The binder covered a largely helical surface of its target, the PTS sugar transporter subunit IIB from Dielma fastidiosa. It was an antibody Fv, with the heavy chain lying mainly against the target's C-terminal helix and the light chain spread across a second helix, a strand and the neighbouring turns.

Target sequence: MNILLCCSGGFSTSLVVSKMKEAAKQKGVDCRIWAVGEKDIDENLPKADIVMLAPQIAYRAGDFELRCRQADKKFVMIGQLDYGRCNGENILTQALEALS

Starting design: VH: QVQLTESGPGLVAPSQSLSITCTVSGFSLTYAQIHWVRQPPGKGLEWLVVILGTGSPDYNSALKSRLSISKDNSKSQVFLKMNSLQTDDTAMYYCARGQVMEYWGQGTTLTVSS VL: DIELTQSPATLSVTPGDSVSLSCRASQSVFSVLHWYQQKSHESPRLLIKYAMVPLSGIPSRFSGSGSGTDFTLSINSVETEDFGMYFCQQSLFDEYTFGGGTKLEIK

Computed backbone of the complex, before any changes:
């Protein structure tokens, strides 16, 4: 499964992705996880099964949900607390919920 | 079919504790998040708590000291406990699934009365 | 905590009228605001998510708009099955909150 994070280009997103990959290994989940900025979403959306939106760009939530629906892709907002604490296990689990 | 069903004691005396259960079917609790929301008679909705698929909870801060949530994934059950009940805890109690609560149970009524 | 203030508290209309229901947040929730309908003796039903995205199967007469602190649910040509309570709800923060509701009733 392909999990795409969309962010404003923050340094904390690399840590979130790293923590999600660690959680995926511990759970035995086979997935690809990467992050892009808003401007790169169109190139990357076809490669994804799910888009997860960082809270710093939550103003895009309605637009991204609609674009994901039109492309038959799943959409999740990442919560502020999980993102701020880089809780990769909680974030990964929400992706798995949406894909299940 | 996604289904959620609440069950509880119906009537409880003040100062006692409540335990209500959300039993789910059509999906696994392993990844799913479940919310509890209540509605006093003739009033609006009040969000109480969520339990994430990981088991991590987030509580309504005004009620946190009286609430606890847990689950048993193998039994497909989520448990809400509330202590120190008062008459203003009388409400319909709903469980709901998803980050944006798309799936709701039918609710169970709790009456707190002497 | 985020407070959501819905207005009016009650809206009395004749079927066929078009109406707007307001939800105002005490601080920005960006677009992470959702609308629910609750008919008498029923559980809430999610109508609109992320301010403007209707769920599959929701009639086209329902639409949502707004961002930040000001949000509107619009119903074009109200039908008799539309009467009931409408709630807004934010999920930007970890503690979710509902607005107080607007009752849509027949005039």
């Amino acid at each position: 499964m392909n999990i795409l994070l969309c962010c404003s280009g923050g340094f904390s997103t690399s840590l979130v992705v790293s923590k999600m990959k660690e959680a995926a290994k511990q759970k035995g989940v086979d997935c690809r996880i990467w992050a892009v900025g808003e401007k790169d979403i169109d190139e990357n959306l076809p490669k994804a099964d799910i888009v997860m939106l960082a809270p710093q760009i939550a103003y895009r939530a309605g637009d991204f949900e609609l674009r994901c629906r039109q492309a038959d892709k799943k959409f999740v907002m990442i919560g502020q607390l999980d993102y701020g604490r880089c809780n990769g296990e909680n974030i990964l689990t929400q992706a798995l919920e949406a894909l299940s | 079919q996604v289904q959620l069903t609440e069950s509880g004691p119906g009537l409880v005396a003040p100062s006692q504790s409540l335990s209500i259960t959300c039993t789910v079917s059509g999906f696994s609790l392993t990844y799913a998040q479940i919310h509890w929301v209540r509605q006093p008679p003739g009033k609006g909705l009040e969000w109480l708590v969520v339990i994430l698929g990981t088991g991590s909870p987030d509580y309504n801060s005004a009620l946190k000291s009286r609430l606890s949530i847990s689950k048993d994934n193998s039994k497909s059950q989520v448990f809400l406990k509330m202590n120190s009940l008062q008459t203003d805890d009388t409400a319909m109690y709903y469980c709901a699934r998803g980050q944006v609560m798309e799936y709701w149970g039918q609710g169970t009524t709790l009456t707190v009365s002497s | 905590d985020i407070e959501l203030t819905q207005s009016p508290a009650t809206l009395s209309v004749t079927p066929g009228d078009s109406v707007s229901l307001s939800c105002r947040a005490s601080q920005s929730v960006f677009s992470v605001l959702h609308w629910y309908q609750q008919k008498s003796h029923e559980s809430p039903r999610l109508l609109i998510k992320y301010a403007m995205v209707p769920l599959s199967g929701i009639p086209s007469r329902f639409s949502g708009s707004g961002s930040g602190t000001d949000f509107t649910l619009s119903i074009n040509s109200v039908e008799t099955e539309d009467f009931g309570m409408y709630f807004c709800q934010q999920s930007l923060f970890d503690e979710y909150t509902f607005g107080g509701g607007t009752k849509l009733e027949i005039k």

Residues are numbered sequentially along each chain, not by an antibody scheme. Binder residues are marked heavy or light, and all others belong to the target. Each trial modified the best design so far, called the reference, and was compared with it. All structures and effects on binding described here were computed, and experiments would be needed to confirm them.

The first trial, light Phe30Gly, removed an aromatic ring in CDR-L1 that had rested on the target's Ala58 and Tyr59. The predicted effect was positive, and this design became the reference. Glycine hardly reached either residue, but light Ser31 gained a backbone hydrogen bond with Ala58 and contact with Tyr59, while light Val32 met Met77. Light Asp94 lost its hydrogen bond to the Leu81 backbone. The rigid ring may have kept the rest of its loop from settling against the target.

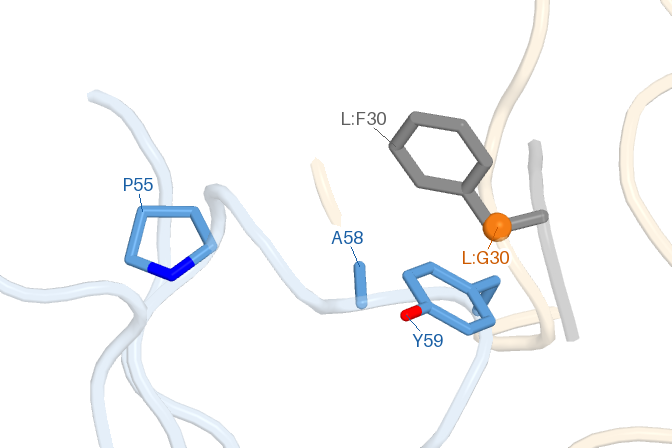
Light Phe30Gly beside target Pro55, Ala58 and Tyr59, with the old residue in gray, the new in orange and the target's residues in blue. Dashes in these pictures mark polar contacts in a single prediction; a bond that most other predictions lack is treated as absent in the text.

Next came heavy Tyr31Ser in CDR-H1, where the tyrosine lay across Thr93, Leu96 and Glu97 on the C-terminal helix. This variant was expected to be a much weaker binder. Serine only grazed those residues, and the salt bridge from heavy Arg97 to Glu97 disappeared. Residues three or four apart share one face of a helix, and serine was probably too short to cover that face.

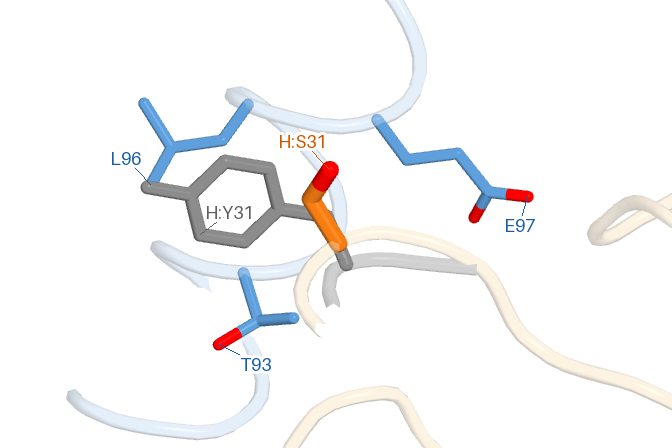
Heavy Tyr31Ser with target Thr93, Leu96 and Glu97.

Heavy Tyr31Arg replaced the same helix-spanning ring with a long, positively charged side chain. It underperformed the reference in silico. Arginine kept only the Leu96 contact, and heavy Gln99 lost its hydrogen bond to Gln94, although light Asp94 regained its bond to Leu81. Length alone was apparently no substitute for lying across the helix.

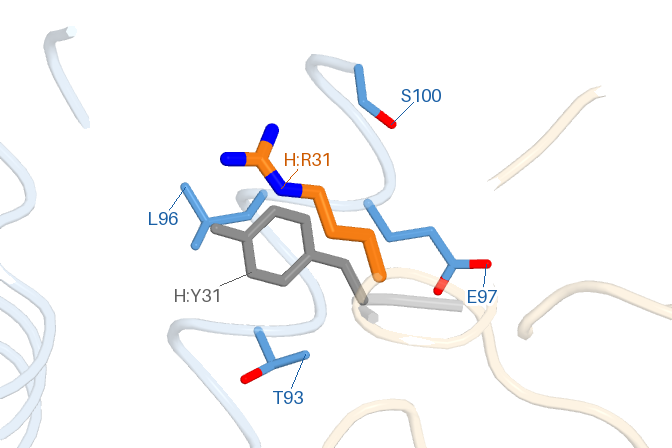
Heavy Tyr31Arg with target Thr93, Leu96, Glu97 and Ser100.

In CDR-H2, heavy Gly53Asn added a side chain where glycine had just brushed Thr93. The predicted effect was strongly negative. Asparagine pressed against Thr93 and hydrogen-bonded to it, but heavy Tyr31 lost its own contact there, and heavy Thr54 lost its hydrogen bond to Asn90. The added atoms seem to have displaced neighbours that were already well placed.

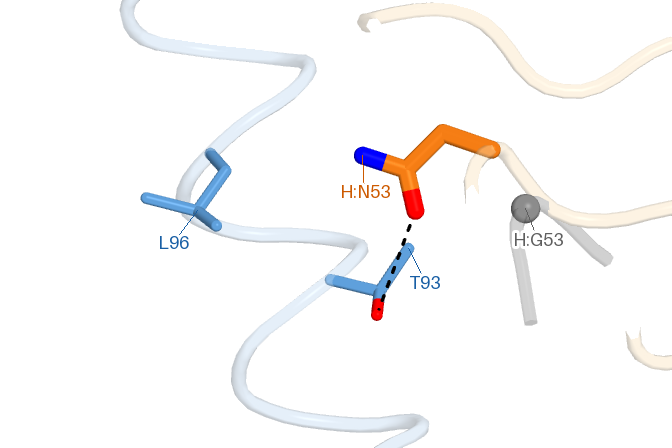
Heavy Gly53Asn next to target Thr93 and Leu96.

Heavy Gly53Asp put a negative charge at that same spot on the edge of Thr93. This design underperformed in silico by a wide margin. Aspartate made the same contacts as asparagine and added a salt bridge to Lys27, yet heavy Tyr31 came away from both Thr93 and Glu97, and the bond from heavy Thr54 to Asn90 broke again. The two trials together suggested a shortage of room that a favorable charge pair could not offset.

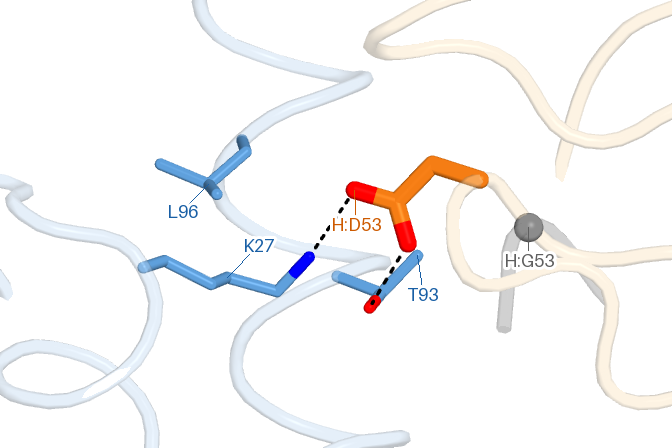
Heavy Gly53Asp with target Lys27, Thr93 and Leu96.

The sixth trial was light Leu92Ile in CDR-L3. Leucine sat against Pro55 and Ala58, and its backbone was hydrogen-bonded to that of Gln80. The predicted effect was neutral, so leucine stayed. Isoleucine preserved all of these interactions and reached Met77, while light Met52 picked up Leu66. The two hydrophobic isomers seemed to do equivalent work, with the extra contacts adding no evident benefit.

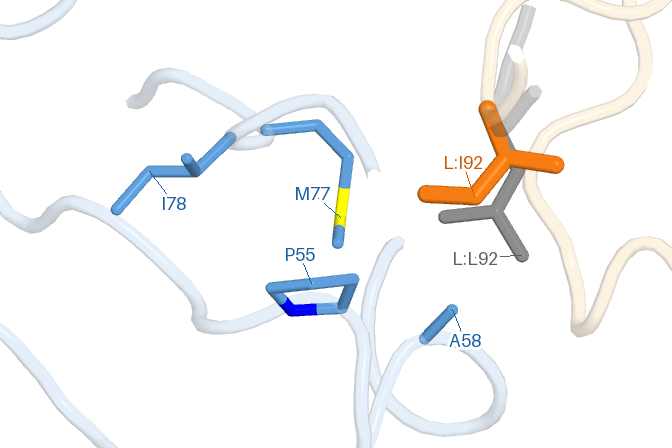
Light Leu92Ile among target Pro55, Ala58, Met77 and Ile78.

Light Ser31Pro altered a CDR-L1 serine that touched Tyr59, hydrogen-bonded to its backbone and shared a backbone-to-backbone bond with Ala58. The result was expected to be a weaker binder. Proline made contact with Ala58, Tyr59 and Ala61 but formed neither hydrogen bond. Light Val32 also left Met77, and light Leu92 left Pro55. Proline has no amide hydrogen to donate and restricts the backbone, which likely disturbed the seating of the loop.

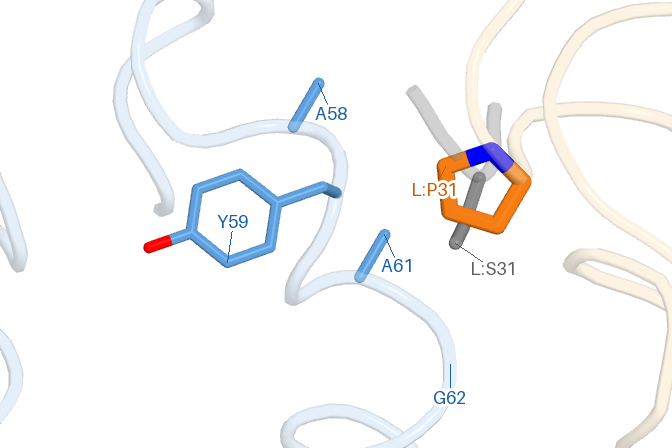
Light Ser31Pro facing target Ala58, Tyr59, Ala61 and Gly62.

Light Ser31Ala took just the hydroxyl from that serine, with its bonds to Ala58 and Tyr59. The variant outperformed the reference in silico and replaced it. Alanine kept the backbone bond to Ala58 and the packing against Tyr59, gave up the hydrogen bond to Tyr59, and was accompanied by a new contact between light Met52 and Leu66. A hydroxyl must shed water to enter an interface, and this one's hydrogen bond may not have repaid that cost.

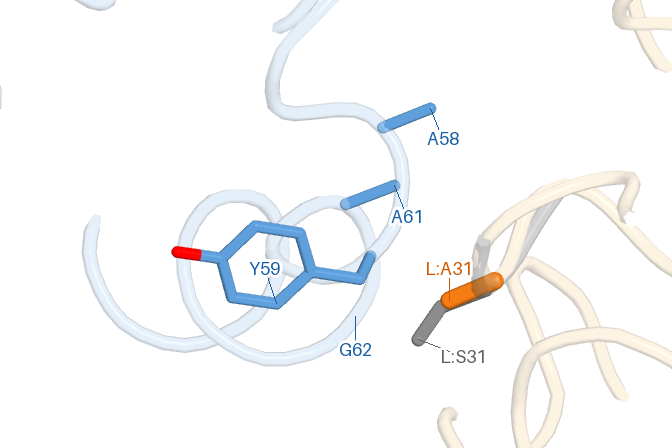
Light Ser31Ala facing target Ala58, Tyr59, Ala61 and Gly62.

The ninth trial combined heavy Tyr31Phe with light Leu92Lys. The tyrosine had covered Thr93, Leu96 and Glu97, while the leucine had contacted Pro55, Ala58 and the Gln80 backbone. The pair performed about as well as the reference in silico and was not kept. Phenylalanine covered the same helical patch, suggesting that the hydroxyl was dispensable. Lysine held Ala58, lost Pro55 and traded the backbone pairing for a different hydrogen bond to Gln80. Among other shifts, light Phe93 left Gln80 and light Asp94 bonded to Leu81. Opposing effects of the two changes could have cancelled.

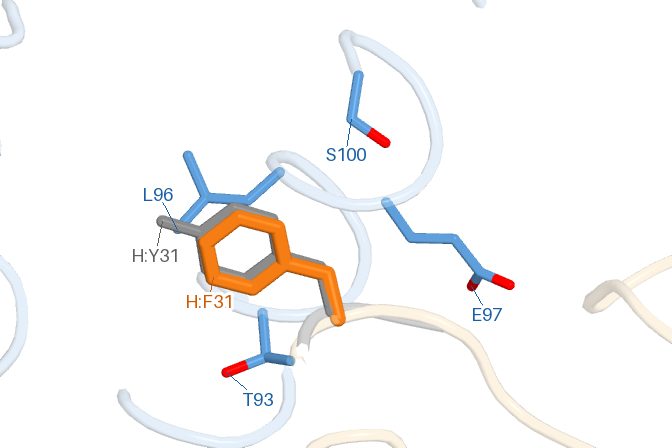
Heavy Tyr31Phe with target Thr93, Leu96, Glu97 and Ser100.

Heavy Leu52Gln and light Asp94Ser were also made together, at a CDR-H2 leucine that leaned on Asn90 and a CDR-L3 aspartate that lay against Leu81. This design was expected to be a stronger binder, and both changes entered the reference. Each new residue kept the old contact, and the glutamine formed a hydrogen bond to Gln94 as heavy Gln99 lost its own. Heavy Thr54 gained packing against Asn90, as did light Val32 against Ala58. An amide plausibly suited the polar Asn90 and Gln94, and an uncharged residue the greasy Leu81, but neither change could be credited alone.

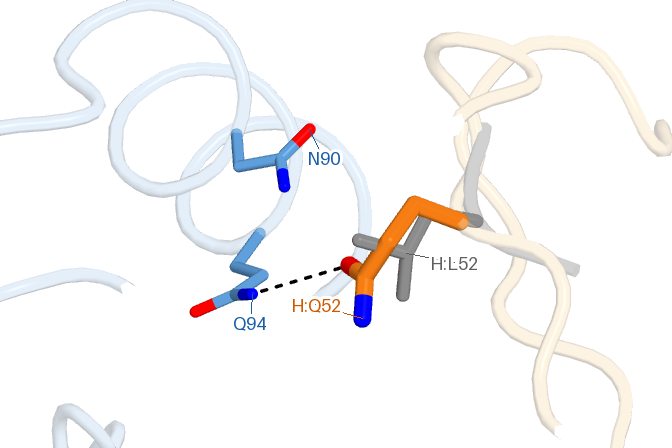
Heavy Leu52Gln near target Asn90 and Gln94.

Light Gly30Arg placed a long side chain where glycine made only glancing contact with Ala58 and Tyr59. Predicted binding was essentially unchanged, and glycine remained. Arginine lay along Pro55, Ala58 and Tyr59 and bonded to the Pro55 backbone, while light Ser28 and light Ser67 engaged Tyr59. In exchange, Ala58 lost its backbone bond with light Ala31 and its contacts with light Val32 and light Leu92. The position could evidently hold a large, flexible residue, with gains and losses that probably balanced.

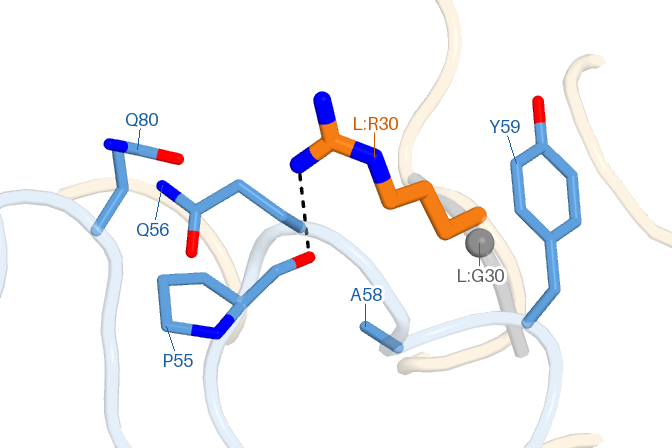
Light Gly30Arg with target Pro55, Gln56, Ala58, Tyr59 and Gln80.

Heavy Ala32Lys lengthened a CDR-H1 residue that by then scarcely met Glu97. The variant roughly matched the reference in silico and was set aside. Lysine hydrogen-bonded to Ser100 and the Glu97 backbone, and heavy Gln52 gained a bond to Asp82, but heavy Tyr31 lost Thr93 and light Val32 lost Ala58. Bonds at the end of a chain often compete with water, so these may have done no more than cover the losses.

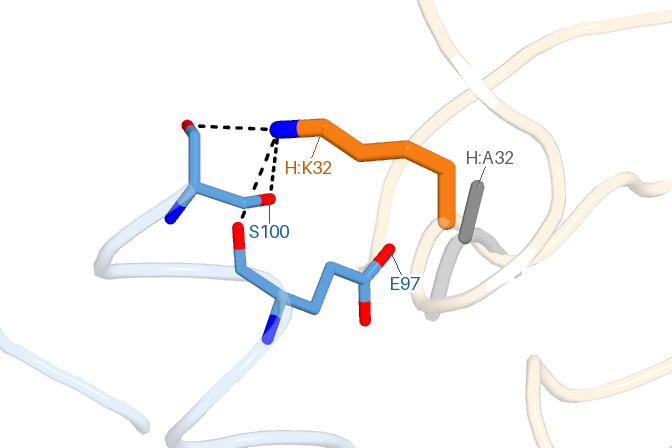
Heavy Ala32Lys beside target Glu97 and Ser100.

The thirteenth trial paired light Val32Ile with light Leu92Pro. Valine had touched Ala58 and Met77, and leucine had rested on Pro55 and Ala58 while bonding to the Gln80 backbone. Together their predicted effect was negative. Isoleucine kept valine's contacts and heavy Gln99 gained packing against Met77, whereas proline retained only the backbone bond. The packing lost with leucine was a likely cause, though this trial could not separate the two changes.

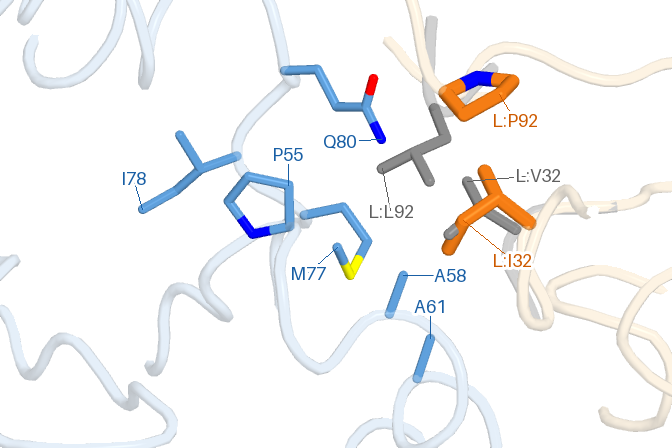
Light Val32Ile and light Leu92Pro with target Pro55, Ala58, Ala61, Met77, Ile78 and Gln80.

Heavy Tyr31Asn exchanged the ring over Thr93, Leu96 and Glu97 for a compact amide. This design was expected to bind about as well as the reference, which kept its tyrosine. Asparagine still contacted all three residues, and the only loss was between light Val32 and Ala58. Alongside the serine, arginine and phenylalanine variants, this suggested that covering the patch mattered more than being aromatic.

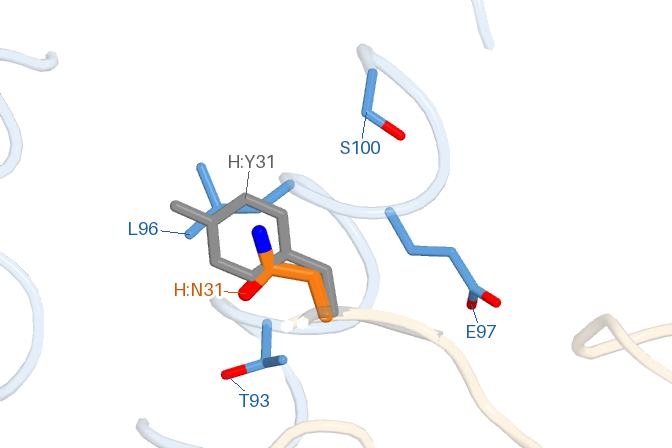
Heavy Tyr31Asn with target Thr93, Leu96, Glu97 and Ser100.

Light Lys49Leu changed a framework lysine that lay against Glu65 and formed a salt bridge with it, close to the positively charged Arg69. There was no appreciable predicted effect, and lysine was retained. Leucine still touched Glu65, while light Val32 slipped off Ala58. Removing the charge took away an attraction and a repulsion at once, and the two may have been of similar size.

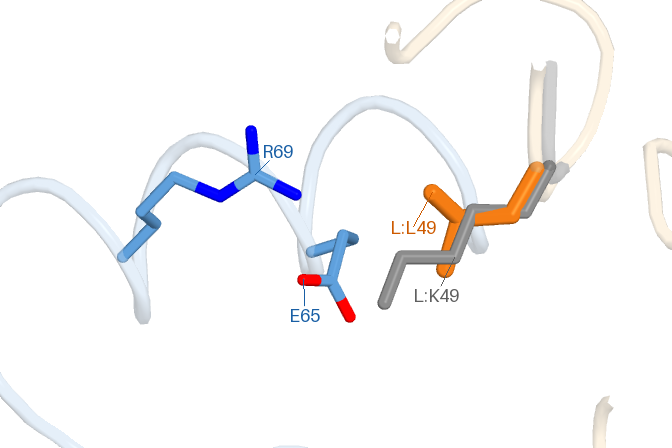
Light Lys49Leu near target Glu65 and Arg69.

Light Leu92Val shortened the residue that reached Pro55 and Ala58 and paired with the Gln80 backbone. In silico, it underperformed the reference. Valine kept the backbone bond but lost both packing contacts, and light Ser94 came off Leu81, although heavy Gln99 gained packing against Met77. This echoed the proline variant and suggested that the position needed enough reach to touch at least part of the Pro55 and Ala58 patch, as isoleucine and lysine had.

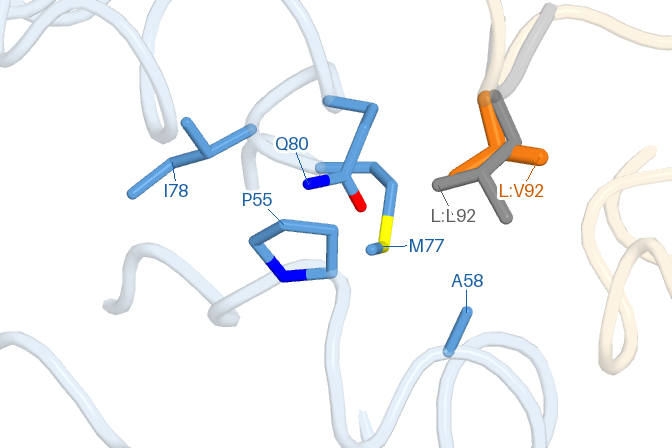
Light Leu92Val among target Pro55, Ala58, Met77, Ile78 and Gln80.

The best design overall came from the tenth trial and carried heavy Leu52Gln, light Phe30Gly, light Ser31Ala and light Asp94Ser. It was expected to be a much stronger binder than the starting design, and its interface was predicted with confidence.

Final design: VH: QVQLTESGPGLVAPSQSLSITCTVSGFSLTYAQIHWVRQPPGKGLEWLVVIQGTGSPDYNSALKSRLSISKDNSKSQVFLKMNSLQTDDTAMYYCARGQVMEYWGQGTTLTVSS VL: DIELTQSPATLSVTPGDSVSLSCRASQSVGAVLHWYQQKSHESPRLLIKYAMVPLSGIPSRFSGSGSGTDFTLSINSVETEDFGMYFCQQSLFSEYTFGGGTKLEIK

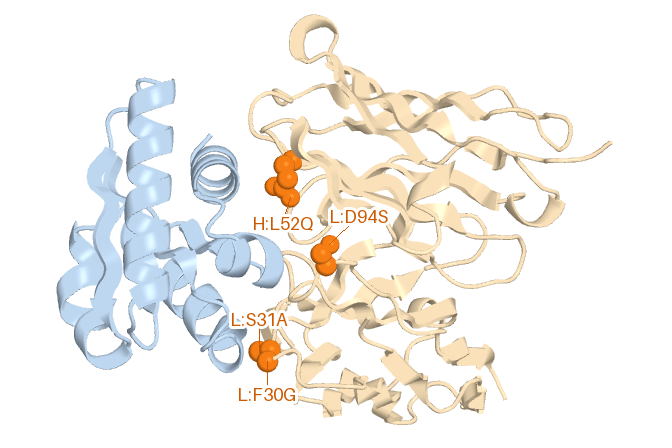
The final complex, with the target in pale blue, the binder in pale orange and side chains that differ from the start as orange spheres.

Along the target's C-terminal helix, the predictions favored a residue at heavy 31 that spanned Thr93, Leu96 and Glu97, as tyrosine, asparagine and, in a paired trial, phenylalanine did. They favored glycine at heavy 53, with heavy Thr54 bonded to Asn90. Glutamine at heavy 52, facing Gln94, and serine at light 94, facing Leu81, were favored as a pair.

Around Ala58 and Tyr59, the predictions preferred glycine or arginine to phenylalanine at light 30, alanine at light 31, and a side chain with the reach of leucine or isoleucine at light 92. Heavy Gln33 on Glu97, heavy Gln99 on the Met77 backbone and light Tyr50 across Ala61, Glu65, Phe75 and Met77 also carried the modelled interface, but were never varied. The predictions argued against serine or arginine at heavy 31, asparagine or aspartate at heavy 53, proline at light 31, and valine or probably proline at light 92. A new hydrogen bond or salt bridge was no assurance of better predicted binding, particularly when neighbouring residues lost their packing in the process.